The target is a DUF4259 domain-containing protein from Corynebacterium.

Target sequence: MSGWEAEVFEVESNIDLLDELADLDSESIVEEVSDLVRIAAEQGAQAEEQDNAQLAATLLAIWAGAPFSDRELAQDYPFILGLRGRGEEDIREIAAGLLEQVESDEDLDAYIEALS

Starting nanobody, numbered sequentially along its chain: QVKLEESGGGLVQAGGSLRLSCAASGSLVGIKFMGWFRQAPGKEREFVADISRLGDETYYADSVKGRFTIYRDNYKNTVYLQMNSLKPEDTAVYYCNAVKRSSEEEYWGQGTQVTVSS

Computed backbone of the complex, before any changes:
Amino acid sequence: MSGWEAEVFEVESNIDLLDELADLDSESIVEEVSDLVRIAAEQGAQAEEQDNAQLAATLLAIWAGAPFSDRELAQDYPFILGLRGRGEEDIREIAAGLLEQVESDEDLDAYIEALS
Amino acid sequence: QVKLEESGGGLVQAGGSLRLSCAASGSLVGIKFMGWFRQAPGKEREFVADISRLGDETYYADSVKGRFTIYRDNYKNTVYLQMNSLKPEDTAVYYCNAVKRSSEEEYWGQGTQVTVSS
């Protein structure tokens, strides 16, 4: 399990986001996650909005092939792994840009590479 | 659940301007559009304007095009309606509305009164 996975998925505002995404259908989950990334890239984000944008970019990376190892979260939120293959090329580039700007001691290379 | 609170209504003379605000609180997850409807006494509630989540798509009723402008501030989770060149026929209660992407659900504020005197 990467340290980034533990860091981003354990934030309280991101658990709240996962709960809210779980109430949407698959197409709406992809659209909302994509919108969170675009809003942060185009208009900036701070506090909880920045946390949510980082989770959204990480979800896009996982759907593009990045690893995810938390079995309990995958059971609780099947869309984390269930939407593999989703995400348009332009949103993946934007998500990679967001993750490149993250200030963390953790290694994000696997996520950024998956988005490329 | 999103909660919507309107403000900025009031009494204004014809030709004047007002800016309505709709502050959203709670979760915006899954909200596709936010916008404004209005209802004059004895009439059906009618569409005024809406704006997409990103703010890049705006739509207006024909009766308000060129006079009203909708915009949003994502930092404040607030949608604004700038109303210029107001006419007595614009007198109504204005309701903020939010619509979910794949849902049949719409969310409504309590409304704010706009009265345009001649």
């Amino acid at each position: 399990m990467s340290g980034w996975e533990a860091e981003v998925f354990e934030v309280e505002s991101n658990i709240d986001l996962l709960d809210e995404l779980a109430d949407l259908d698959s197409e709406s989950i992809v659209e909302e996650v994509s919108d969170l990334v675009r809003i942060a890239a185009e208009q900036g984000a701070q506090a909880e909005e920045q946390d949510n944008a980082q989770l959204a970019a990480t979800l896009l990376a996982i759907w593009a092939g990045a690893p995810f190892s938390d079995r309990e979260l995958a059971q609780d939120y099947p869309f984390i792994l269930g939407l593999r293959g989703r995400g348009e090329e332009d949103i993946r580039e934007i998500a990679a840009g967001l993750l490149e700007q993250v200030e963390s001691d953790e290694d994000l290379d696997a996520y950024i590479e998956a988005l490329s | 659940q999103v909660k919507l609170e309107e403000s900025g209504g009031g009494l204004v003379q014809a030709g004047g301007s007002l800016r309505l605000s709709c502050a959203a609180s709670g979760s915006l997850v899954g909200i596709k559009f936010m916008g404004w409807f209005r209802q004059a006494p004895g009439k059906e509630r009618e569409f005024v304007a809406d704006i997409s989540r990103l703010g890049d798509e705006t739509y207006y009723a024909d009766s308000v095009k060129g006079r009203f402008t909708i915009y949003r501030d994502n930092y404040k989770n607030t949608v604004y309606l700038q109303m210029n060149s107001l006419k007595p026929e614009d007198t109504a209660v204005y309701y903020c509305n939010a619509v979910k992407r794949s849902s049949e659900e719409e969310y409504w504020g309590q409304g704010t009164q706009v009265t345009v005197s001649s």

All structures and binding effects described here are computed predictions, which only experiments could confirm.

Lysine in place of the binder's Arg101, in CDR3, made predicted binding essentially no different. The arginine had packed against the target's Ser28 and Glu31 and formed salt bridges with Glu31, Glu32 and Asp35. Lysine kept only the Glu31 bridge, and the binder's Ser102 lost its hydrogen bond to Ser28. However, the binder's Lys32 now paired with Glu32 and Asp35, perhaps compensating. The starting design remained the running best.

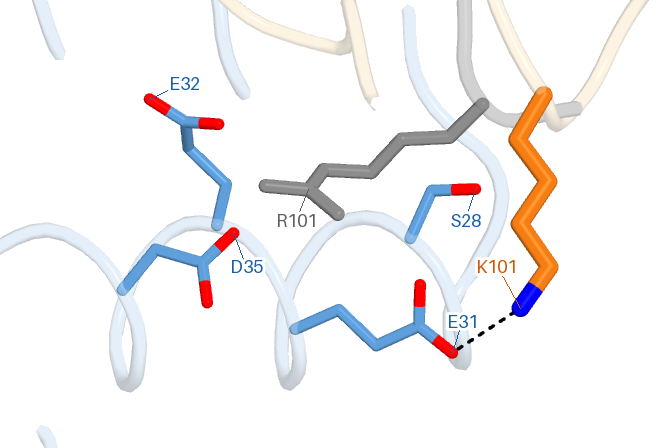
Lysine in place of Arg101 near target Ser28, Glu31, Glu32 and Asp35, with the old side chain gray, the new one orange and target residues blue. Only one of the repeated predictions is pictured each time, with dashes for its possible hydrogen bonds; the discussion ignores those that don't recur across predictions.

With threonine in place of Ser27 in CDR1 and lysine in place of Arg53 in CDR2, predicted binding came out much weaker than for the running best. The serine had hydrogen-bonded to the target's Glu20, while the arginine had bridged to Glu32 and rested against Asp35. Both changes were conservative, yet the candidate could not be placed reliably on the target. Neither could be blamed individually.

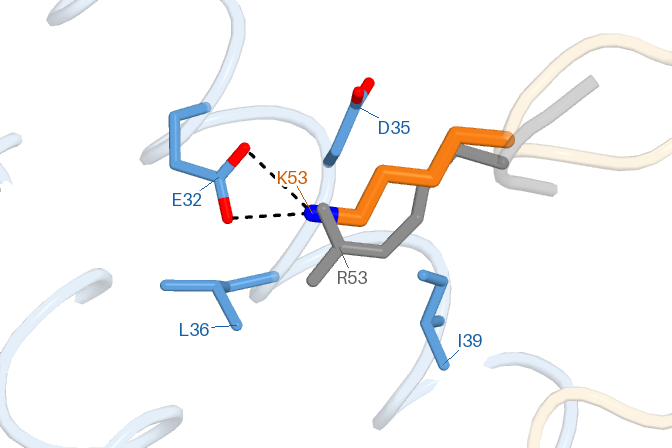
Lysine in place of Arg53, with target Glu32, Asp35, Leu36 and Ile39.

The binder with proline in place of Arg53 and lysine in place of Arg101 was expected to bind far less avidly than the running best. No dependable binding arrangement emerged. Because the lysine had been tolerated alone, suspicion fell on proline, which removed the charge facing the target's Glu32 and could also have distorted CDR2.

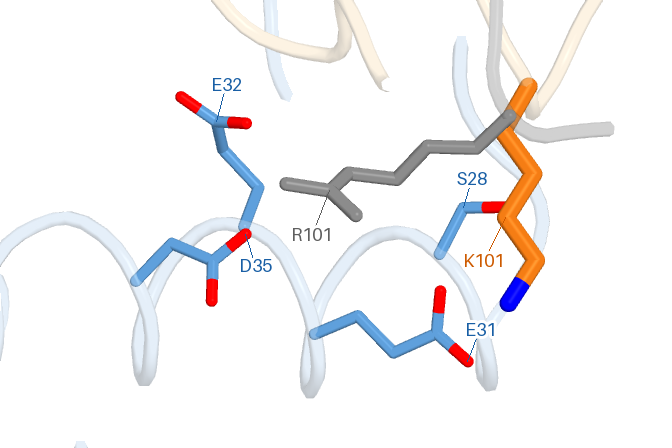
Lysine in place of Arg101, overlaid on the earlier pose, with target Ser28, Glu31, Glu32 and Asp35.

Phenylalanine in place of Lys100, together with leucine in place of Ser102, made predicted binding much weaker. In CDR3, the lysine had only grazed the target's Leu24, and the serine had hydrogen-bonded to Asp25 and Ser28. Two hydrophobic groups may have suited this largely polar edge poorly, but the complex was too uncertain to show how.

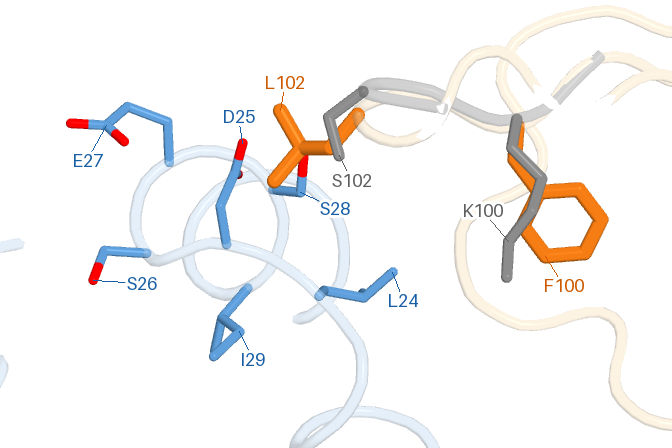
Phenylalanine and leucine in place of Lys100 and Ser102, overlaid on the earlier pose, near target Leu24, Asp25 and Ser28.

With arginine in place of Gly30, computed binding came out far weaker than for the running best, and no clear docking position was found. This CDR1 glycine had hydrogen-bonded through its backbone to the target's Glu32. A positive charge might seem suited to an acidic surface, but so close a backbone approach probably left little room for a side chain.

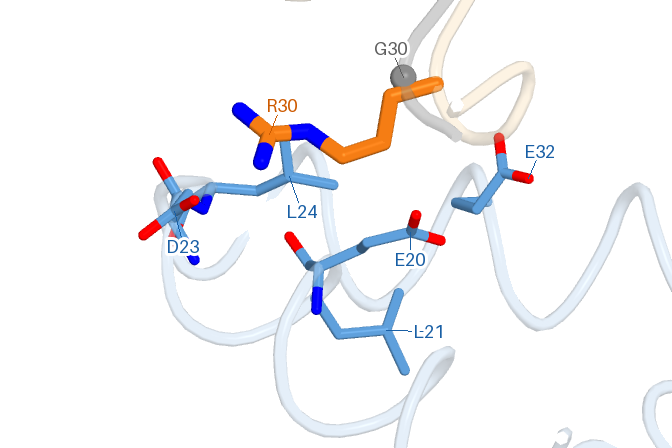
Arginine in place of Gly30, overlaid on the earlier pose, near target Glu20, Leu24 and Glu32.

The binder with phenylalanine in place of Leu54 was predicted to bind much less avidly than the running best. The CDR2 leucine had lain against Arg38 and Ile39 on a target helix. The candidate had no well-defined fit, suggesting that a rigid aromatic ring was too large for that spot.

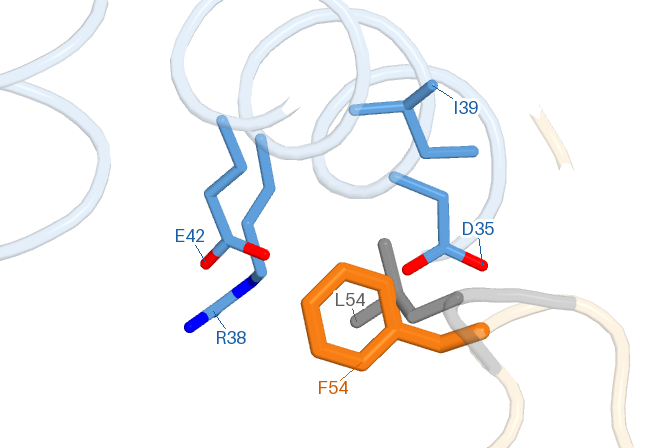
Phenylalanine in place of Leu54, with target Asp35, Arg38, Ile39 and Glu42.

Isoleucine in place of both Arg53 and Leu54 made modelled binding far weaker and left the binder's placement unresolved. Position 54 stayed aliphatic, but position 53 could no longer form its salt bridge with the target's Glu32. Setting a hydrocarbon beside that carboxylate was a plausible cost, although this candidate could not separate the two changes.

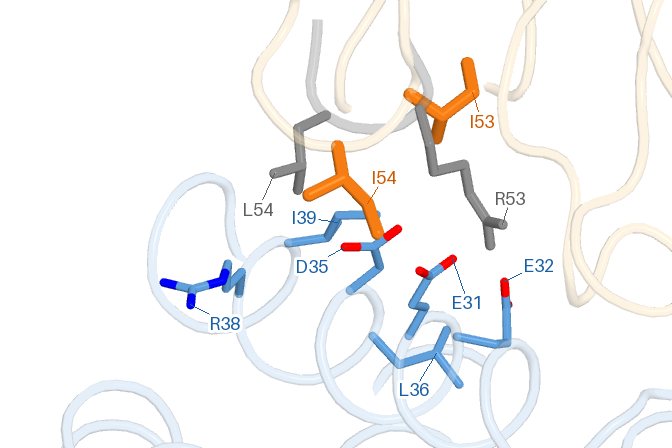
Isoleucine in place of Arg53 and Leu54, overlaid on the earlier pose, near target Glu32, Asp35, Arg38 and Ile39.

With alanine in place of Ser27 and glutamate in place of Val29, predicted binding came out much weaker than for the running best. Alanine lacked the hydroxyl that had bonded to the target's Glu20. Glutamate put a negative charge where valine had packed against Glu20 and Glu32, inviting repulsion. Either CDR1 change might explain why no trustworthy complex was obtained.

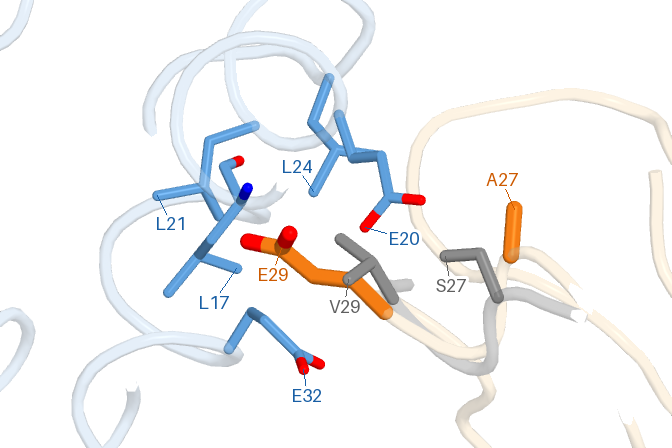
Alanine and glutamate in place of Ser27 and Val29, overlaid on the earlier pose, near target Leu17, Glu20 and Glu32.

The binder with isoleucine in place of Leu54 alone was expected to bind about as avidly as the running best, which stayed unchanged. Isoleucine kept the contact with the target's Ile39 and exchanged Arg38 for Asp35. This tolerance pointed to the replacement of Arg53 as the main liability in the earlier double isoleucine candidate.

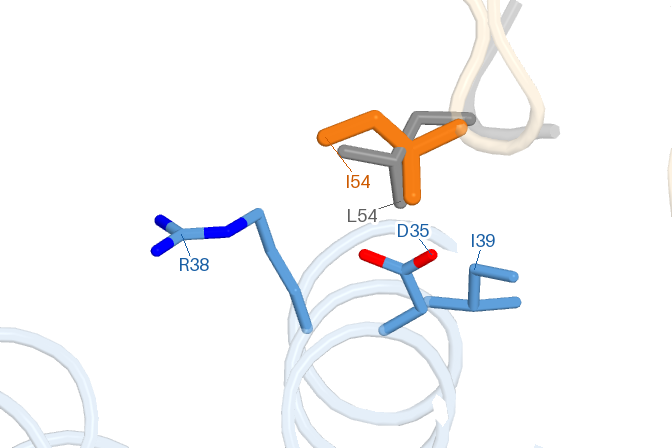
Isoleucine in place of Leu54, with target Asp35, Arg38 and Ile39.

Tyrosine in place of Ser27 made predicted binding weaker. Tyrosine also offers a hydroxyl, but at the end of a large ring, where it probably could not reproduce serine's short hydrogen bond to the target's Glu20. The candidate's position on the target remained uncertain.

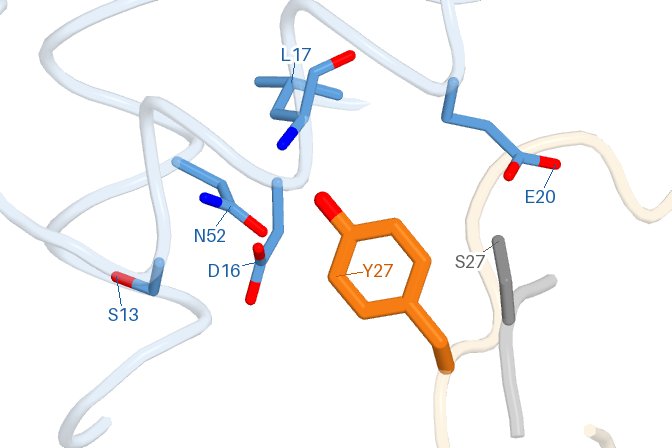
Tyrosine in place of Ser27, with target Asp16, Leu17 and Glu20.

With isoleucine in place of Ser102, computed binding came out far weaker than for the running best, with no credible arrangement of the two chains. A bulky, branched hydrocarbon had replaced the small residue that hydrogen-bonded to the target's Asp25 and Ser28. Crowding or the loss of those bonds could have been responsible.

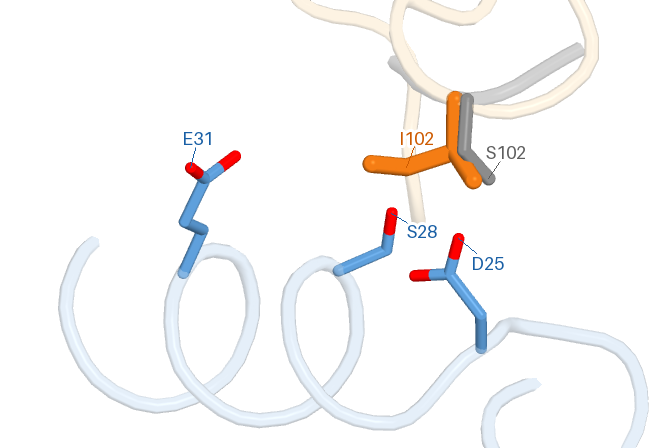
Isoleucine in place of Ser102, overlaid on the earlier pose, with target Asp25, Ser28 and Glu31.

The binder with alanine in place of Phe33 was predicted to bind more avidly than the running best. Neither residue at this CDR1 position touched the target consistently, so direct contacts did not explain the gain. Removing the ring may have let neighboring loops settle differently. This candidate became the running best, and Ala33 was carried forward.

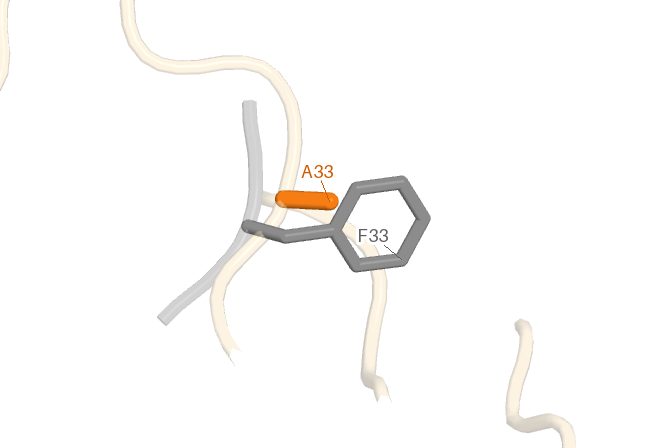
Alanine in place of Phe33, with no target residue near enough to be drawn.

Asparagine in place of Val29 made modelled binding much weaker, and the candidate found no convincing seat on the target. Although valine's partners on the target, Glu20 and Glu32, were acidic, a polar amide did not serve. Together with the earlier glutamate candidate, this suggested that compact nonpolar packing was what the position supplied.

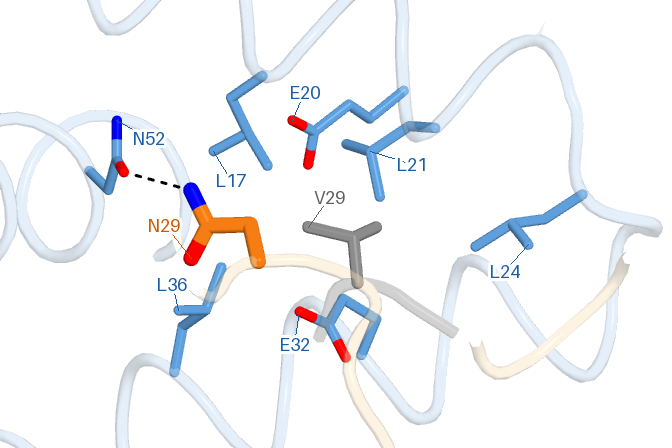
Asparagine in place of Val29, near target Leu17, Glu20, Leu21 and Glu32.

With tyrosine in place of Arg101, predicted binding came out weaker than for the running best. The ring packed against the target's Ser28, Glu31 and Glu32, and the residue hydrogen-bonded to Asp35, but the salt bridges were gone. Since lysine had been tolerated here, the missing positive charge was the likely cause.

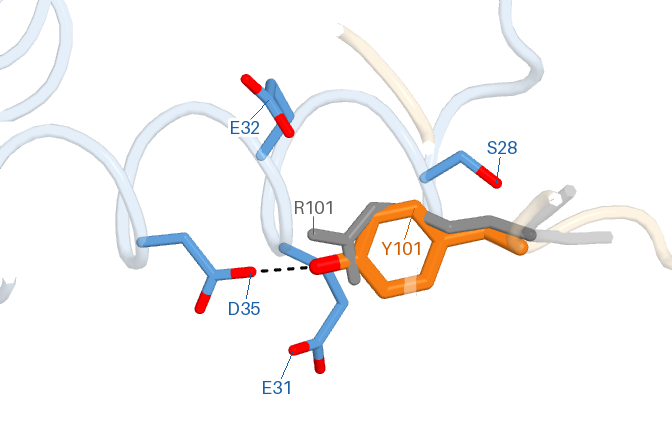
Tyrosine in place of Arg101, with target Ser28, Glu31, Glu32 and Asp35.

The binder with glycine in place of Ser102 was expected to bind more avidly than the running best. The serine, by now hydrogen-bonded only to the target's Asp25, gave way to a residue that merely brushed Asp25 and Ser28. Elsewhere, the binder's Val29 gained packing against the target's Leu17, Arg53 against Ile39, and the framework residue Asn74 formed a hydrogen bond to Gln43. A smaller, more flexible residue may have eased the overall fit, which suggested that bulk had been the trouble with leucine and isoleucine here. Gly102 joined Ala33 in the new running best.

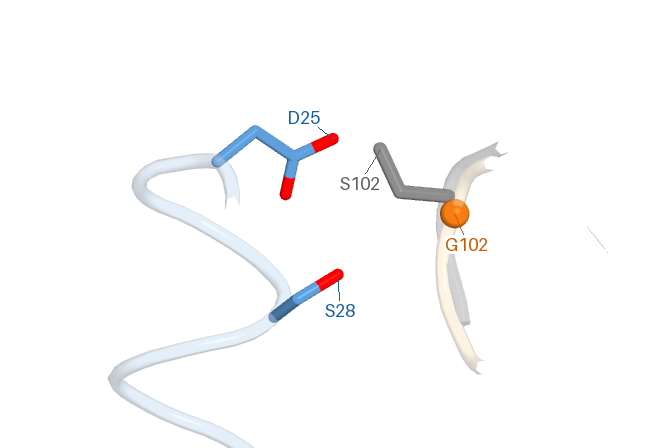
Glycine in place of Ser102, with target Asp25 and Ser28.

Serine in place of Gly30 made predicted binding far weaker and the binding geometry indeterminate. Even a small side chain thus fared poorly where arginine had. The backbone hydrogen bond to the target's Glu32 probably required either the clearance or the unusual backbone angles that glycine allows.

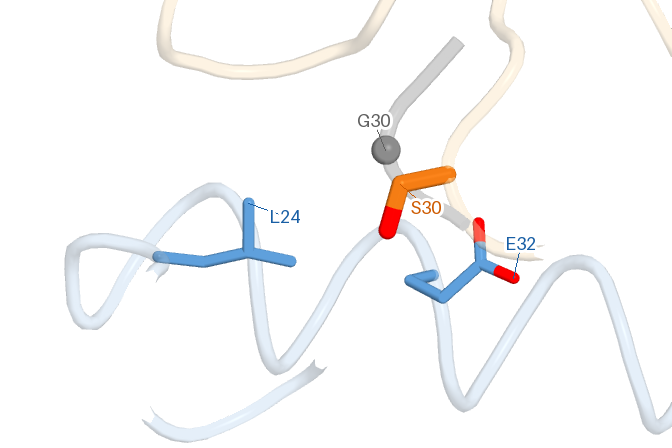
Serine in place of Gly30, with target Leu24 and Glu32.

With asparagine in place of Leu54 and lysine in place of Val99, computed binding came out stronger than for the running best. Asparagine still packed against the target's Arg38 and Ile39, and turned leucine's simple contact with Asp35 into a hydrogen bond. Position 99, in CDR3, made no lasting target contact before or after, though added positive charge could have helped near an acidic protein. The three contacts gained with Gly102 disappeared, and the binder's Asp56 came near the like-charged target residue Glu42. Neither change could be credited alone, and both passed into the new running best.

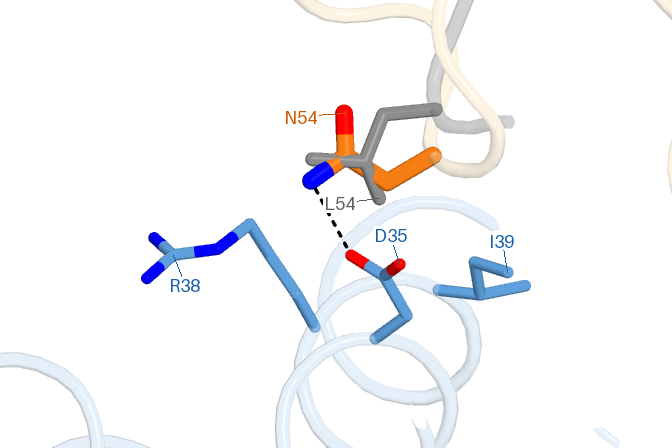
Asparagine in place of Leu54, with target Asp35, Arg38 and Ile39.

The binder with alanine in place of Arg101 was predicted to bind far less avidly than the running best and could not be positioned with confidence. A methyl group could replace neither the salt bridges to the target's Glu31, Glu32 and Asp35 nor the surrounding packing. Lysine, tyrosine and alanine together suggested that both charge and reach mattered.

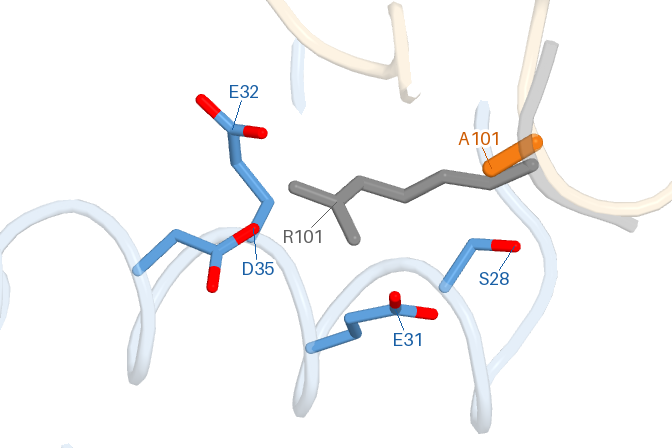
Alanine in place of Arg101, with target Ser28, Glu31, Glu32 and Asp35.

The best design overall carried Ala33, Asn54, Lys99 and Gly102. It had a confidently modelled interface and was predicted to bind much more strongly than the starting nanobody.

Final sequence: QVKLEESGGGLVQAGGSLRLSCAASGSLVGIKAMGWFRQAPGKEREFVADISRNGDETYYADSVKGRFTIYRDNYKNTVYLQMNSLKPEDTAVYYCNAKKRGSEEEYWGQGTQVTVSS

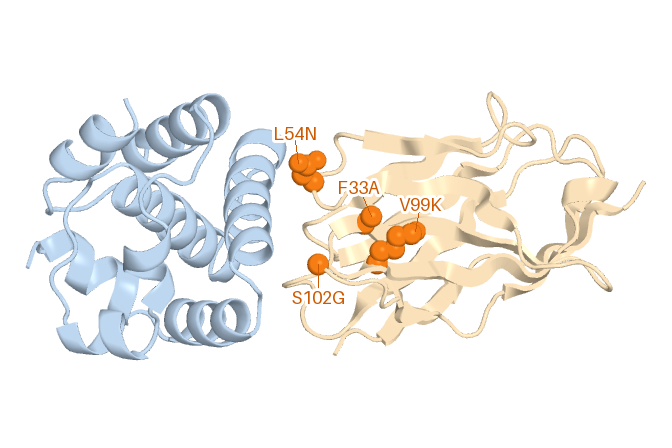
The whole final complex, with the target pale blue, the binder pale orange and side chains differing from the start as orange spheres.

Against this target, the predictions favored long, positively charged side chains facing the acidic helical patch of Glu31, Glu32 and Asp35. Arginine at binder positions 53 and 101 filled that role. Lysine was tolerated at 101, whereas every candidate lacking Arg53, always with a second change, fared much worse. In CDR1, they favored a small hydroxyl at 27 for the target's Glu20, a compact hydrophobic residue at 29, and glycine at 30 for the backbone bond to Glu32. Position 54 suited a medium-sized residue against the target's Arg38 and Ile39, including an amide able to bond to Asp35, while the binder's Asn74 rested against Ile39 and Gln43. Alanine at 33 and glycine at 102 were favored despite making little or no contact, and lysine at 99 only in company with Asn54. The predictions argued against aromatic rings at 27 and 54, polar residues at 29, side chains at 30, hydrophobic bulk at 102, and removing positive charge from 53 or 101.